Q: What chemical problem does this site on the thiamine biosynthesis protein ThiS, from Actinomycetes, pose for a binder?

A: The surface mixes small and nonpolar side chains with acidic ones and exposed backbone. A binder has to cover the greasy parts while supplying partners for the polar groups it shields from water. All structures and outcomes here are computed rather than measured, with each mutation's effect inferred from a prediction of the complex.

Q: The target sequence is: MHITVNGEARETAATTVEELVVEEVGQAPGAGTAVAIDAEVVPRSEWGSTRVAEGSRVDILTAVQGG

The starting design, a 94-residue minibinder, is: SLQDFENEMLAAIDNGDLADLFDTMNDLGGDYYHRVRKFPKLHARYRRAVRRMVKVLLKVQKAGEPPTKEQKRKLKKALKEIIETLEEVEAAEN

Modelled complex:
């Protein structure tokens, strides 16, 4: 599957937002991460049930780096 | 309430507390994710405002520094548009 993550082209086997976040961050974060798909925030409660589509623009915001 | 979300997000922006900001964005999104989609025009306005906020946040994140005064101003402007749009969603739902 071919998507954009934080403005960069990415090929991924992830099928849900949760899987993609784990792939990008290395673990399922407890706090301090927000995800938007095509400029819409996908709330954390929906990550496991929200599928990532071919050609999606995904933005992953994380405060792990001290913001 | 939308006012509670707005107040919390404004405080997080002012303090440069990105973790709290992102957590509050998740909570706000949780309340409105399925509701805003029912109104295509309002959904489009919501997405445009979120895009503006996210663009600034990605720059703040990449810089690794607290948001500048100008970045805080841009974030608050986008936040106001988000809240106003969601207020219209609530009015449309009655």
């Amino acid at each position: 599957m071919h998507i954009t993550v934080n403005g960069e082209a990415r090929e991924t086997a992830a099928t849900t937002v949760e899987e993609l976040v784990v792939e990008e961050v290395g673990q399922a974060p407890g706090a301090g991460t927000a995800v938007a798909i095509d400029a819409e925030v996908v709330p954390r409660s929906e990550w496991g049930s929200t599928r990532v589509a071919e050609g999606s623009r995904v933005d992953i915001l994380t405060a792990v780096q001290g913001g | 309430s939308l006012q509670d979300f707005e107040n919390e997000m404004l405080a997080a922006i002012d303090n440069g507390d990105l973790a709290d900001l992102f957590d509050t964005m998740n909570d706000l999104g949780g309340d409105y994710y399925h509701r805003v989609r029912k109104f295509p025009k309002l959904h489009a306005r919501y997405r445009r405002a979120v895009r503006r906020m996210v663009k600034v946040l990605l720059k703040v994140q990449k810089a690794g520094e607290p948001p500048t005064k100008e970045q805080k101003r841009k974030l608050k402007k986008a936040l106001k548009e988000i809240i106003e749009t969601l207020e219209e969603v609530e009015a449309a739902e009655n």

How do they meet?

A: The binder's second helix runs across target A31 to A34 and reaches target R44 and E46. Its third helix lies along target D38 to E40 and the strand from D59 to T62. Each trial is compared with the baseline, the best design so far.

Q: What does the first trial, E65S in a binder loop, do?

A: It is predicted to be tolerated, with no real change. Neither glutamate nor serine keeps a lasting hold on the target, so the lost charge probably matters little. The starting design remains the baseline.

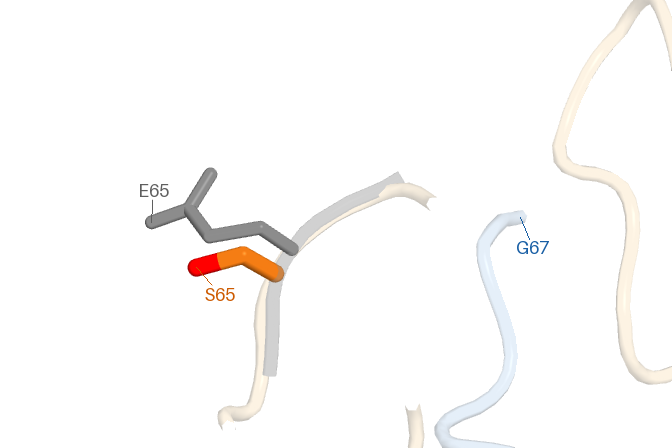
E65S is shown near target G67, with the old side chain gray, the new one orange and the target's residues blue. Each close-up shows one of several predicted models, with close polar atoms joined by dashes; the discussion ignores those that don't recur across predictions.

Q: And F22Y/H43R, with one mutation in the second helix and one in the third?

A: The modelled interface improves, and this becomes the baseline. Y22 keeps the phenylalanine's bed of target G32, A34, L61, T62 and A63 and adds T33. At binder position 43, a hydrogen bond to target E40 becomes a salt bridge, which suits arginine's dependable positive charge. Binder Y33 also shifts from target E40 to V41. This trial alone cannot apportion the credit.

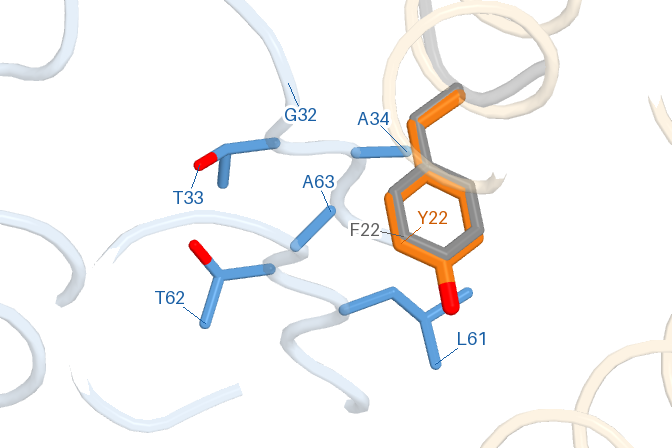
F22Y is shown with target G32, T33, A34, L61, T62 and A63.

Q: What happens with R43N?

A: It is predicted to diminish binding, so R43 stays. The shorter, neutral asparagine only grazes target E40, and the salt bridge disappears. Binder Y33 returns to E40, apparently without making up for the lost charge pair.

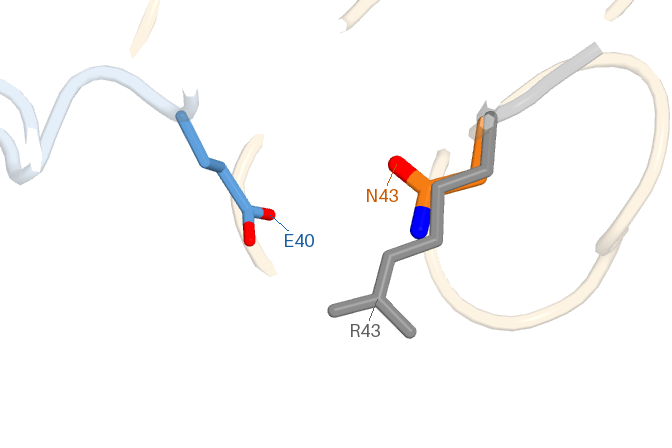
R43N is shown with target E40.

Q: How about E8R, a charge reversal in the first helix?

A: The design is about as likely to bind as before, by the model. Neither side chain engages the target, which probably explains the indifference. The baseline keeps E8.

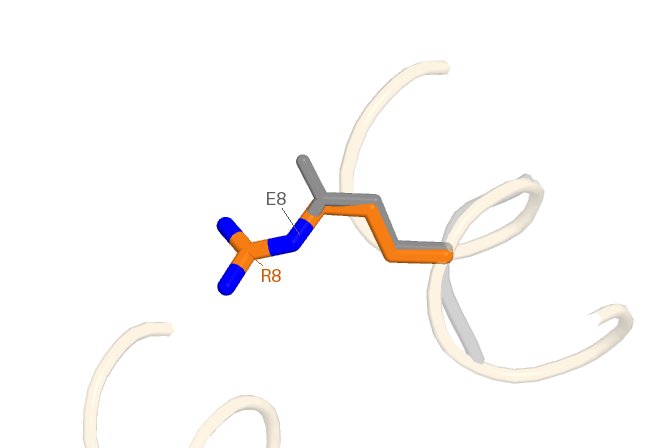
E8R is shown with no target residue near enough to draw.

Q: What comes of R47P/L57E, both in the third helix?

A: The pair is predicted to be severely damaging and is dropped. Binder R47 hydrogen-bonds to the backbone of target D38 and rests against A39 and E40, whereas proline keeps only A39. E57 still meets target L61, but now sets a charge against a nonpolar side chain. The salt bridge from binder R43 also goes. Proline may strain the helix and glutamate may resist burial, but their effects cannot be separated.

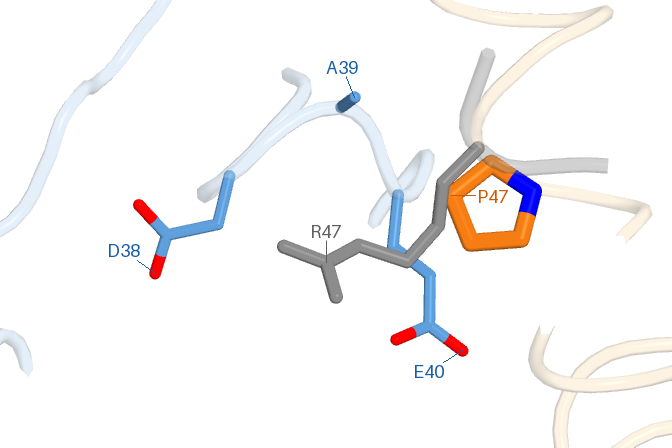
R47P is shown with target D38, A39 and E40.

Q: And N26M, in the second helix?

A: The modelled interface deteriorates, so N26 is retained. Asparagine hydrogen-bonds to the backbone of target T33 and R44. Methionine gives up those bonds to spread across target A34, V42, P43, R44 and W47. It touches more of the target, yet nonpolar contact seems a poor substitute for satisfying that backbone.

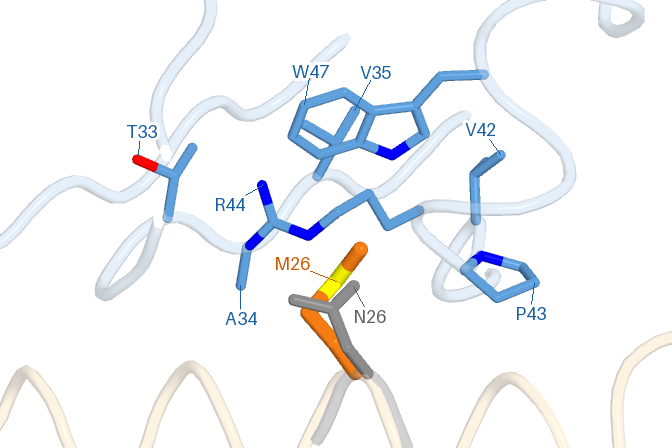
N26M is shown with target T33, A34, V35, V42, P43, R44 and W47.

Q: What about R47I/L57S?

A: By the model, this design is less likely to bind, and the baseline stands. Isoleucine keeps target A39 but loses E40 and cannot donate a side-chain hydrogen bond to D38. Serine offers target L61 less nonpolar surface than leucine does, although binder M25 and V54 now reach L61 too. Either mutation could be responsible.

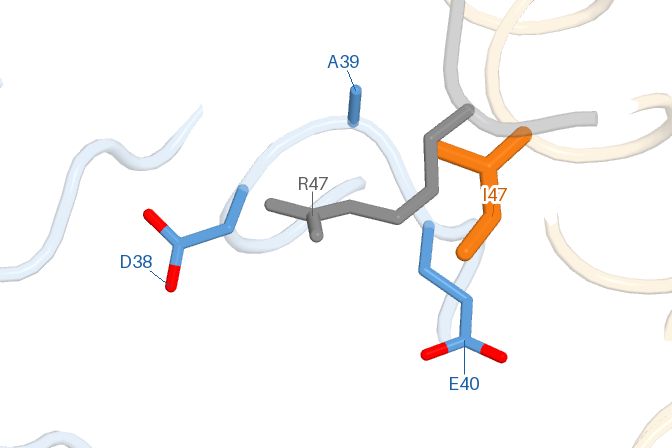
R47I is shown with target D38, A39 and E40.

Q: How does N26G/R43N fare?

A: It is predicted to diminish binding and is not kept. With no side chain, G26 loses the bonds to the backbone of target T33 and R44 and merely brushes V41 and P43. N43 hydrogen-bonds to target E40, but without charge pairing. Because R43N is unfavorable by itself, the glycine's share is uncertain.

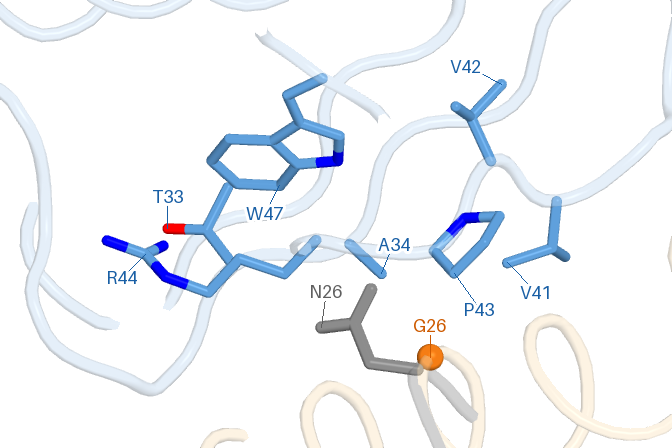
N26G is shown with target T33, A34, V41, V42, P43, R44 and W47.

Q: What if Y22F restores the original ring?

A: That is predicted to be tolerated, with little difference, and the baseline keeps Y22. Phenylalanine covers the same target residues, so the hydroxyl looks dispensable. Nearby, binder D23 gains a salt bridge to target R44, while binder N26 loses its bond to that residue's backbone. Since this variant differs from the start only by H43R, arginine probably accounts for the earlier gain.

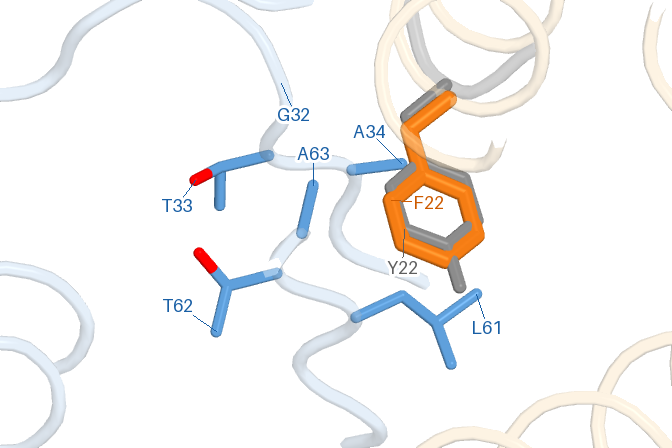
Y22F is shown with target G32, T33, A34, L61, T62 and A63.

Q: What does L18F do in the second helix?

A: The modelled interface is essentially unchanged, and L18 stays. Both residues only skim target A63, so the larger ring appears to find nothing more to cover at this edge.

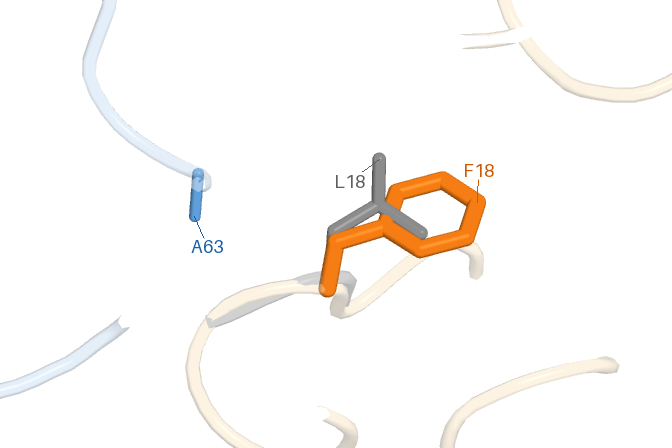
L18F is shown with target A63.

Q: And N26M/Q61K?

A: The combination is predicted to be damaging and is set aside. M26 again trades backbone hydrogen bonds for nonpolar contact. Binder Q61 bonds to the backbone of target I60 and T62, as an amide that both donates and accepts is suited to do, while lysine only grazes target N6 and I60. Binder L58 also loses target D59. N26M is harmful alone, so the cost of Q61K is unresolved.

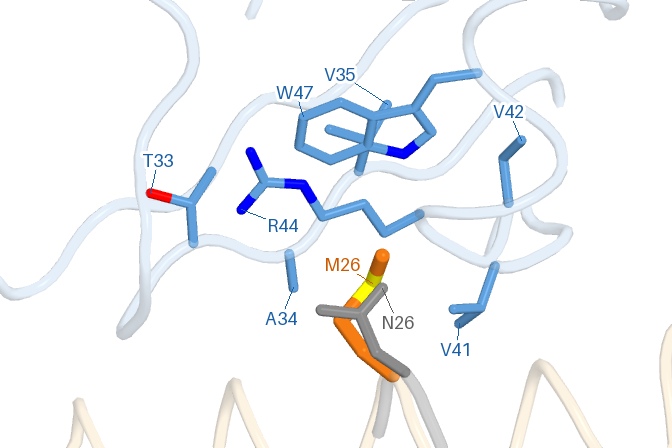
N26M is shown with target T33, A34, V35, V41, V42, R44 and W47.

Q: What is the outcome of A19T/R43N?

A: The design is less likely to bind, by the model, and the baseline holds. In the second helix, threonine makes firmer contact with target G32 than alanine does. However, N43 lets go of target E40, and binder R47 and V50 both slip off target A39. The missing salt bridge could explain the decline without any contribution from T19.

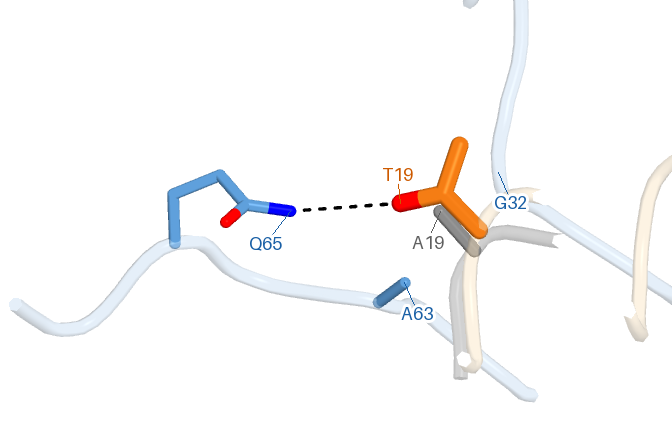
A19T is shown with target G32, A63 and Q65.

Q: How about R43E/L58K, both in the third helix?

A: The modelled interface deteriorates, and neither is carried forward. E43 puts a negative charge beside target E40, presumably turning attraction into repulsion. K58 forms a salt bridge with target D59 but gives up leucine's contacts with target N6 and L61. The new charge pair evidently does not offset the combined losses.

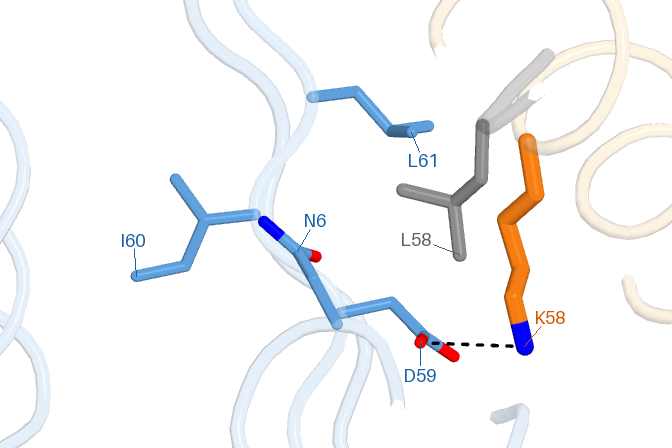
L58K is shown with target N6, D59, I60 and L61.

Q: What happens with G29K/R43L?

A: Binding is predicted to diminish, leaving the baseline as it is. Binder G29, in the second helix, lightly touches target P43, while lysine there finds no lasting partner. Leucine at 43 only grazes target E40 and cannot pair with its charge. That fits the other replacements of R43 and leaves the lysine's own effect unknown.

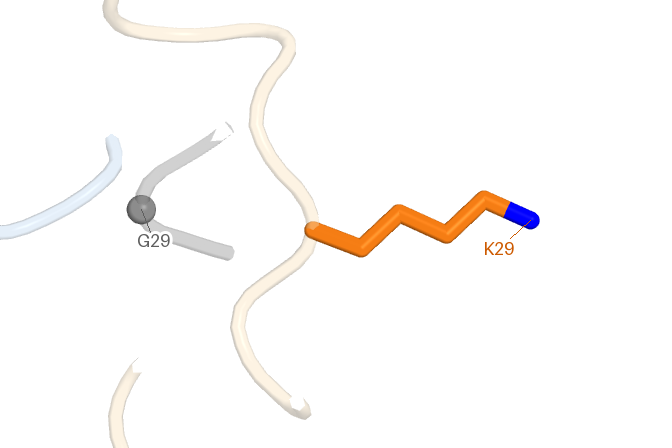
G29K is shown with the old binder laid onto the new pose and no target residue near enough to draw.

Q: And D23Y/N26Y, a helical turn apart?

A: This design is far less likely to bind, by the model, and is discarded. Y23 loses aspartate's hydrogen bond to the backbone of target G32. Y26 leans on target P43 and R44 and bonds to the R44 backbone, but the bond to T33 is gone. Binder Y22 also loses target T33 and A34, suggesting that the added rings disrupt a close fit.

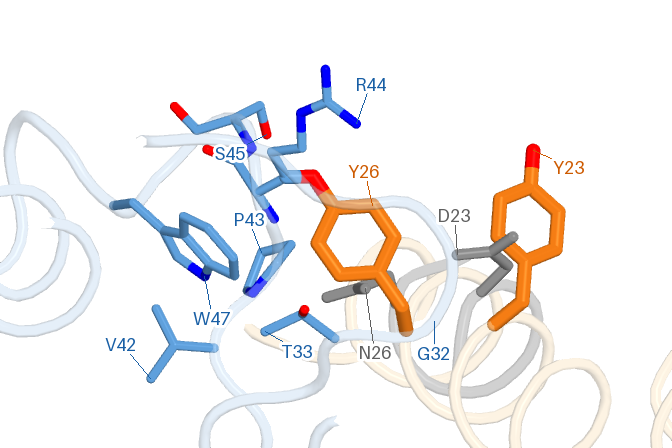
N26Y and D23Y are shown with target G32, T33, V42, P43, R44, S45 and W47.

Q: What does G29A do?

A: It is predicted to be advantageous and joins the baseline. Where glycine hardly reaches target P43, alanine's methyl group nestles against both V41 and P43, and binder N26 gains contact with target R44. The methyl probably fills a small nonpolar gap. Alanine also favors a helix more than glycine does, which may help.

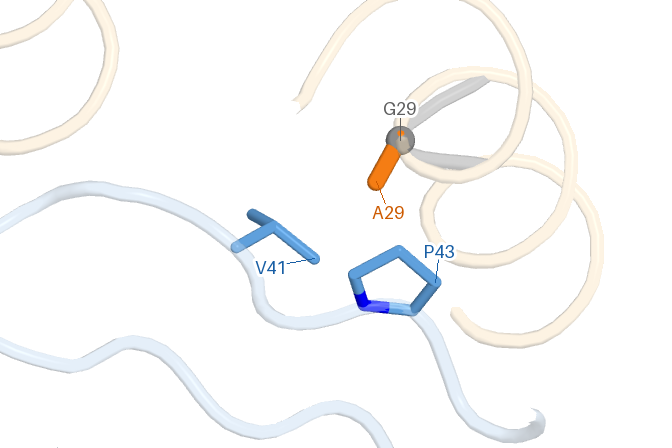
G29A is shown with target V41 and P43.

Q: What about Y22E/L57M?

A: The pair is predicted to be damaging, so the baseline is unchanged. E22 gains hydrogen bonds to the backbone of target T33 and A63, but loses T62 and puts a charge where a ring covered a largely nonpolar patch. M57 keeps target L61. Binder Q61 loses its bond to target I60, and binder R51 comes near the like-charged target R57. Losing the ring is a plausible cause, though it is not isolated.

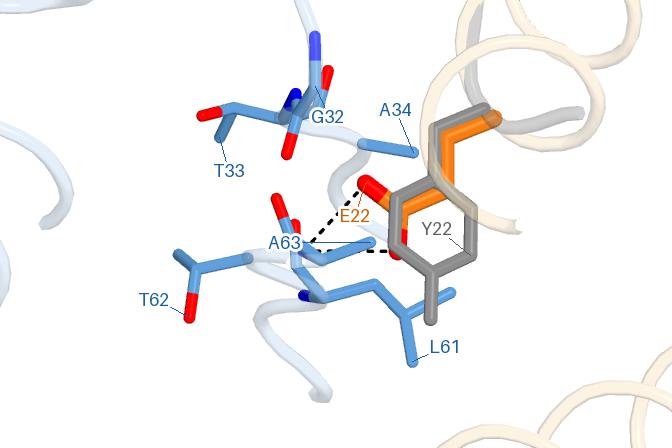
Y22E is shown with target G32, T33, A34, L61, T62 and A63.

Q: And R51H, in the third helix?

A: It is predicted to be tolerated, neither helping nor hurting appreciably, and R51 stays. Arginine lies against target A39, whereas histidine only just reaches it, so that contact seems to contribute little.

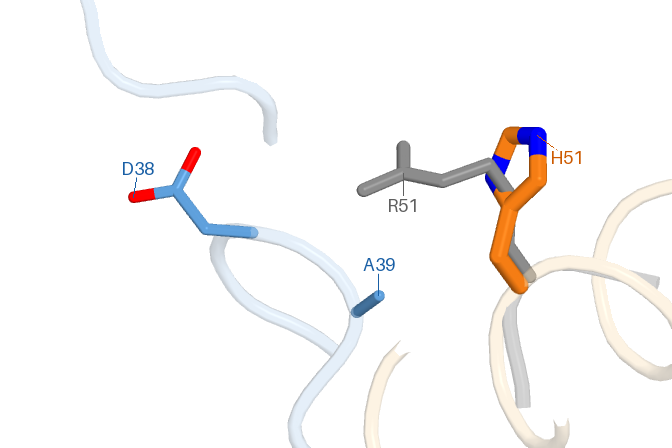
R51H is shown with target D38 and A39.

Q: How does D23T/L57M turn out?

A: The modelled interface deteriorates, and neither mutation is kept. Threonine brushes target A31 and G32 without reproducing aspartate's backbone hydrogen bond. M57 still meets target L61, and binder R51 again approaches target R57. The lost bond may matter, but methionine appears in both this design and Y22E/L57M and could share the blame.

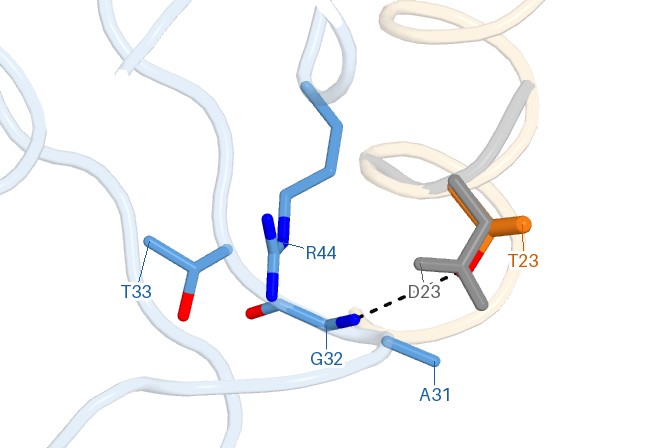
D23T is shown with target A31, G32, T33 and R44.

Q: Which design is best overall?

A: The one carrying F22Y/G29A/H43R. Its predicted interface is confident, and it is far more likely to bind than the start, by the model.

Its sequence is: SLQDFENEMLAAIDNGDLADLYDTMNDLAGDYYHRVRKFPKLRARYRRAVRRMVKVLLKVQKAGEPPTKEQKRKLKKALKEIIETLEEVEAAEN

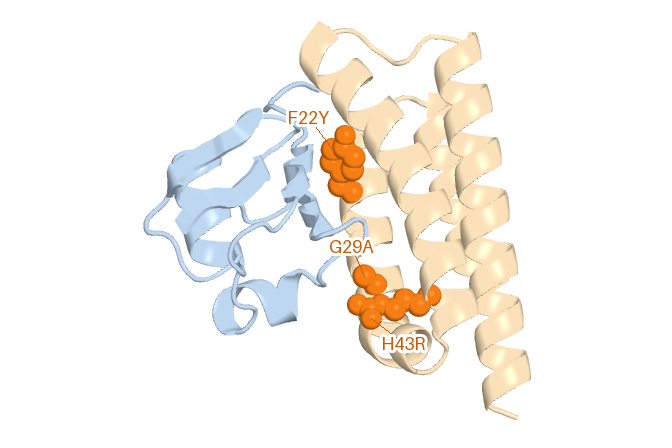
The whole final complex is shown with the target pale blue, the binder pale orange and the side chains that differ from the start as orange spheres.

Q: What does this target want from a binder?

A: The predictions most clearly favor arginine at binder position 43 to pair with target E40, alanine at 29 to fit against target V41 and P43, and asparagine at 26 to bond with the backbone of target T33 and R44. At binder position 22, tyrosine and phenylalanine serve about equally over the patch around target A34 and L61.

Evidence from paired mutations, which is less certain, favors keeping binder D23, R47 and Q61 for hydrogen bonds to the target's backbone, and binder L57 and L58 against target L61. Binder H34 and R37 pair with target E46 and E40, respectively, but are untested. Binder positions 8, 18, 51 and 65 appear indifferent to the mutations tried.

The predictions argue against a neutral or acidic replacement for binder R43 and against trading backbone hydrogen bonds for bulk at 26. The steepest declines come from tyrosines at both 23 and 26, and from proline at 47 together with glutamate at 57.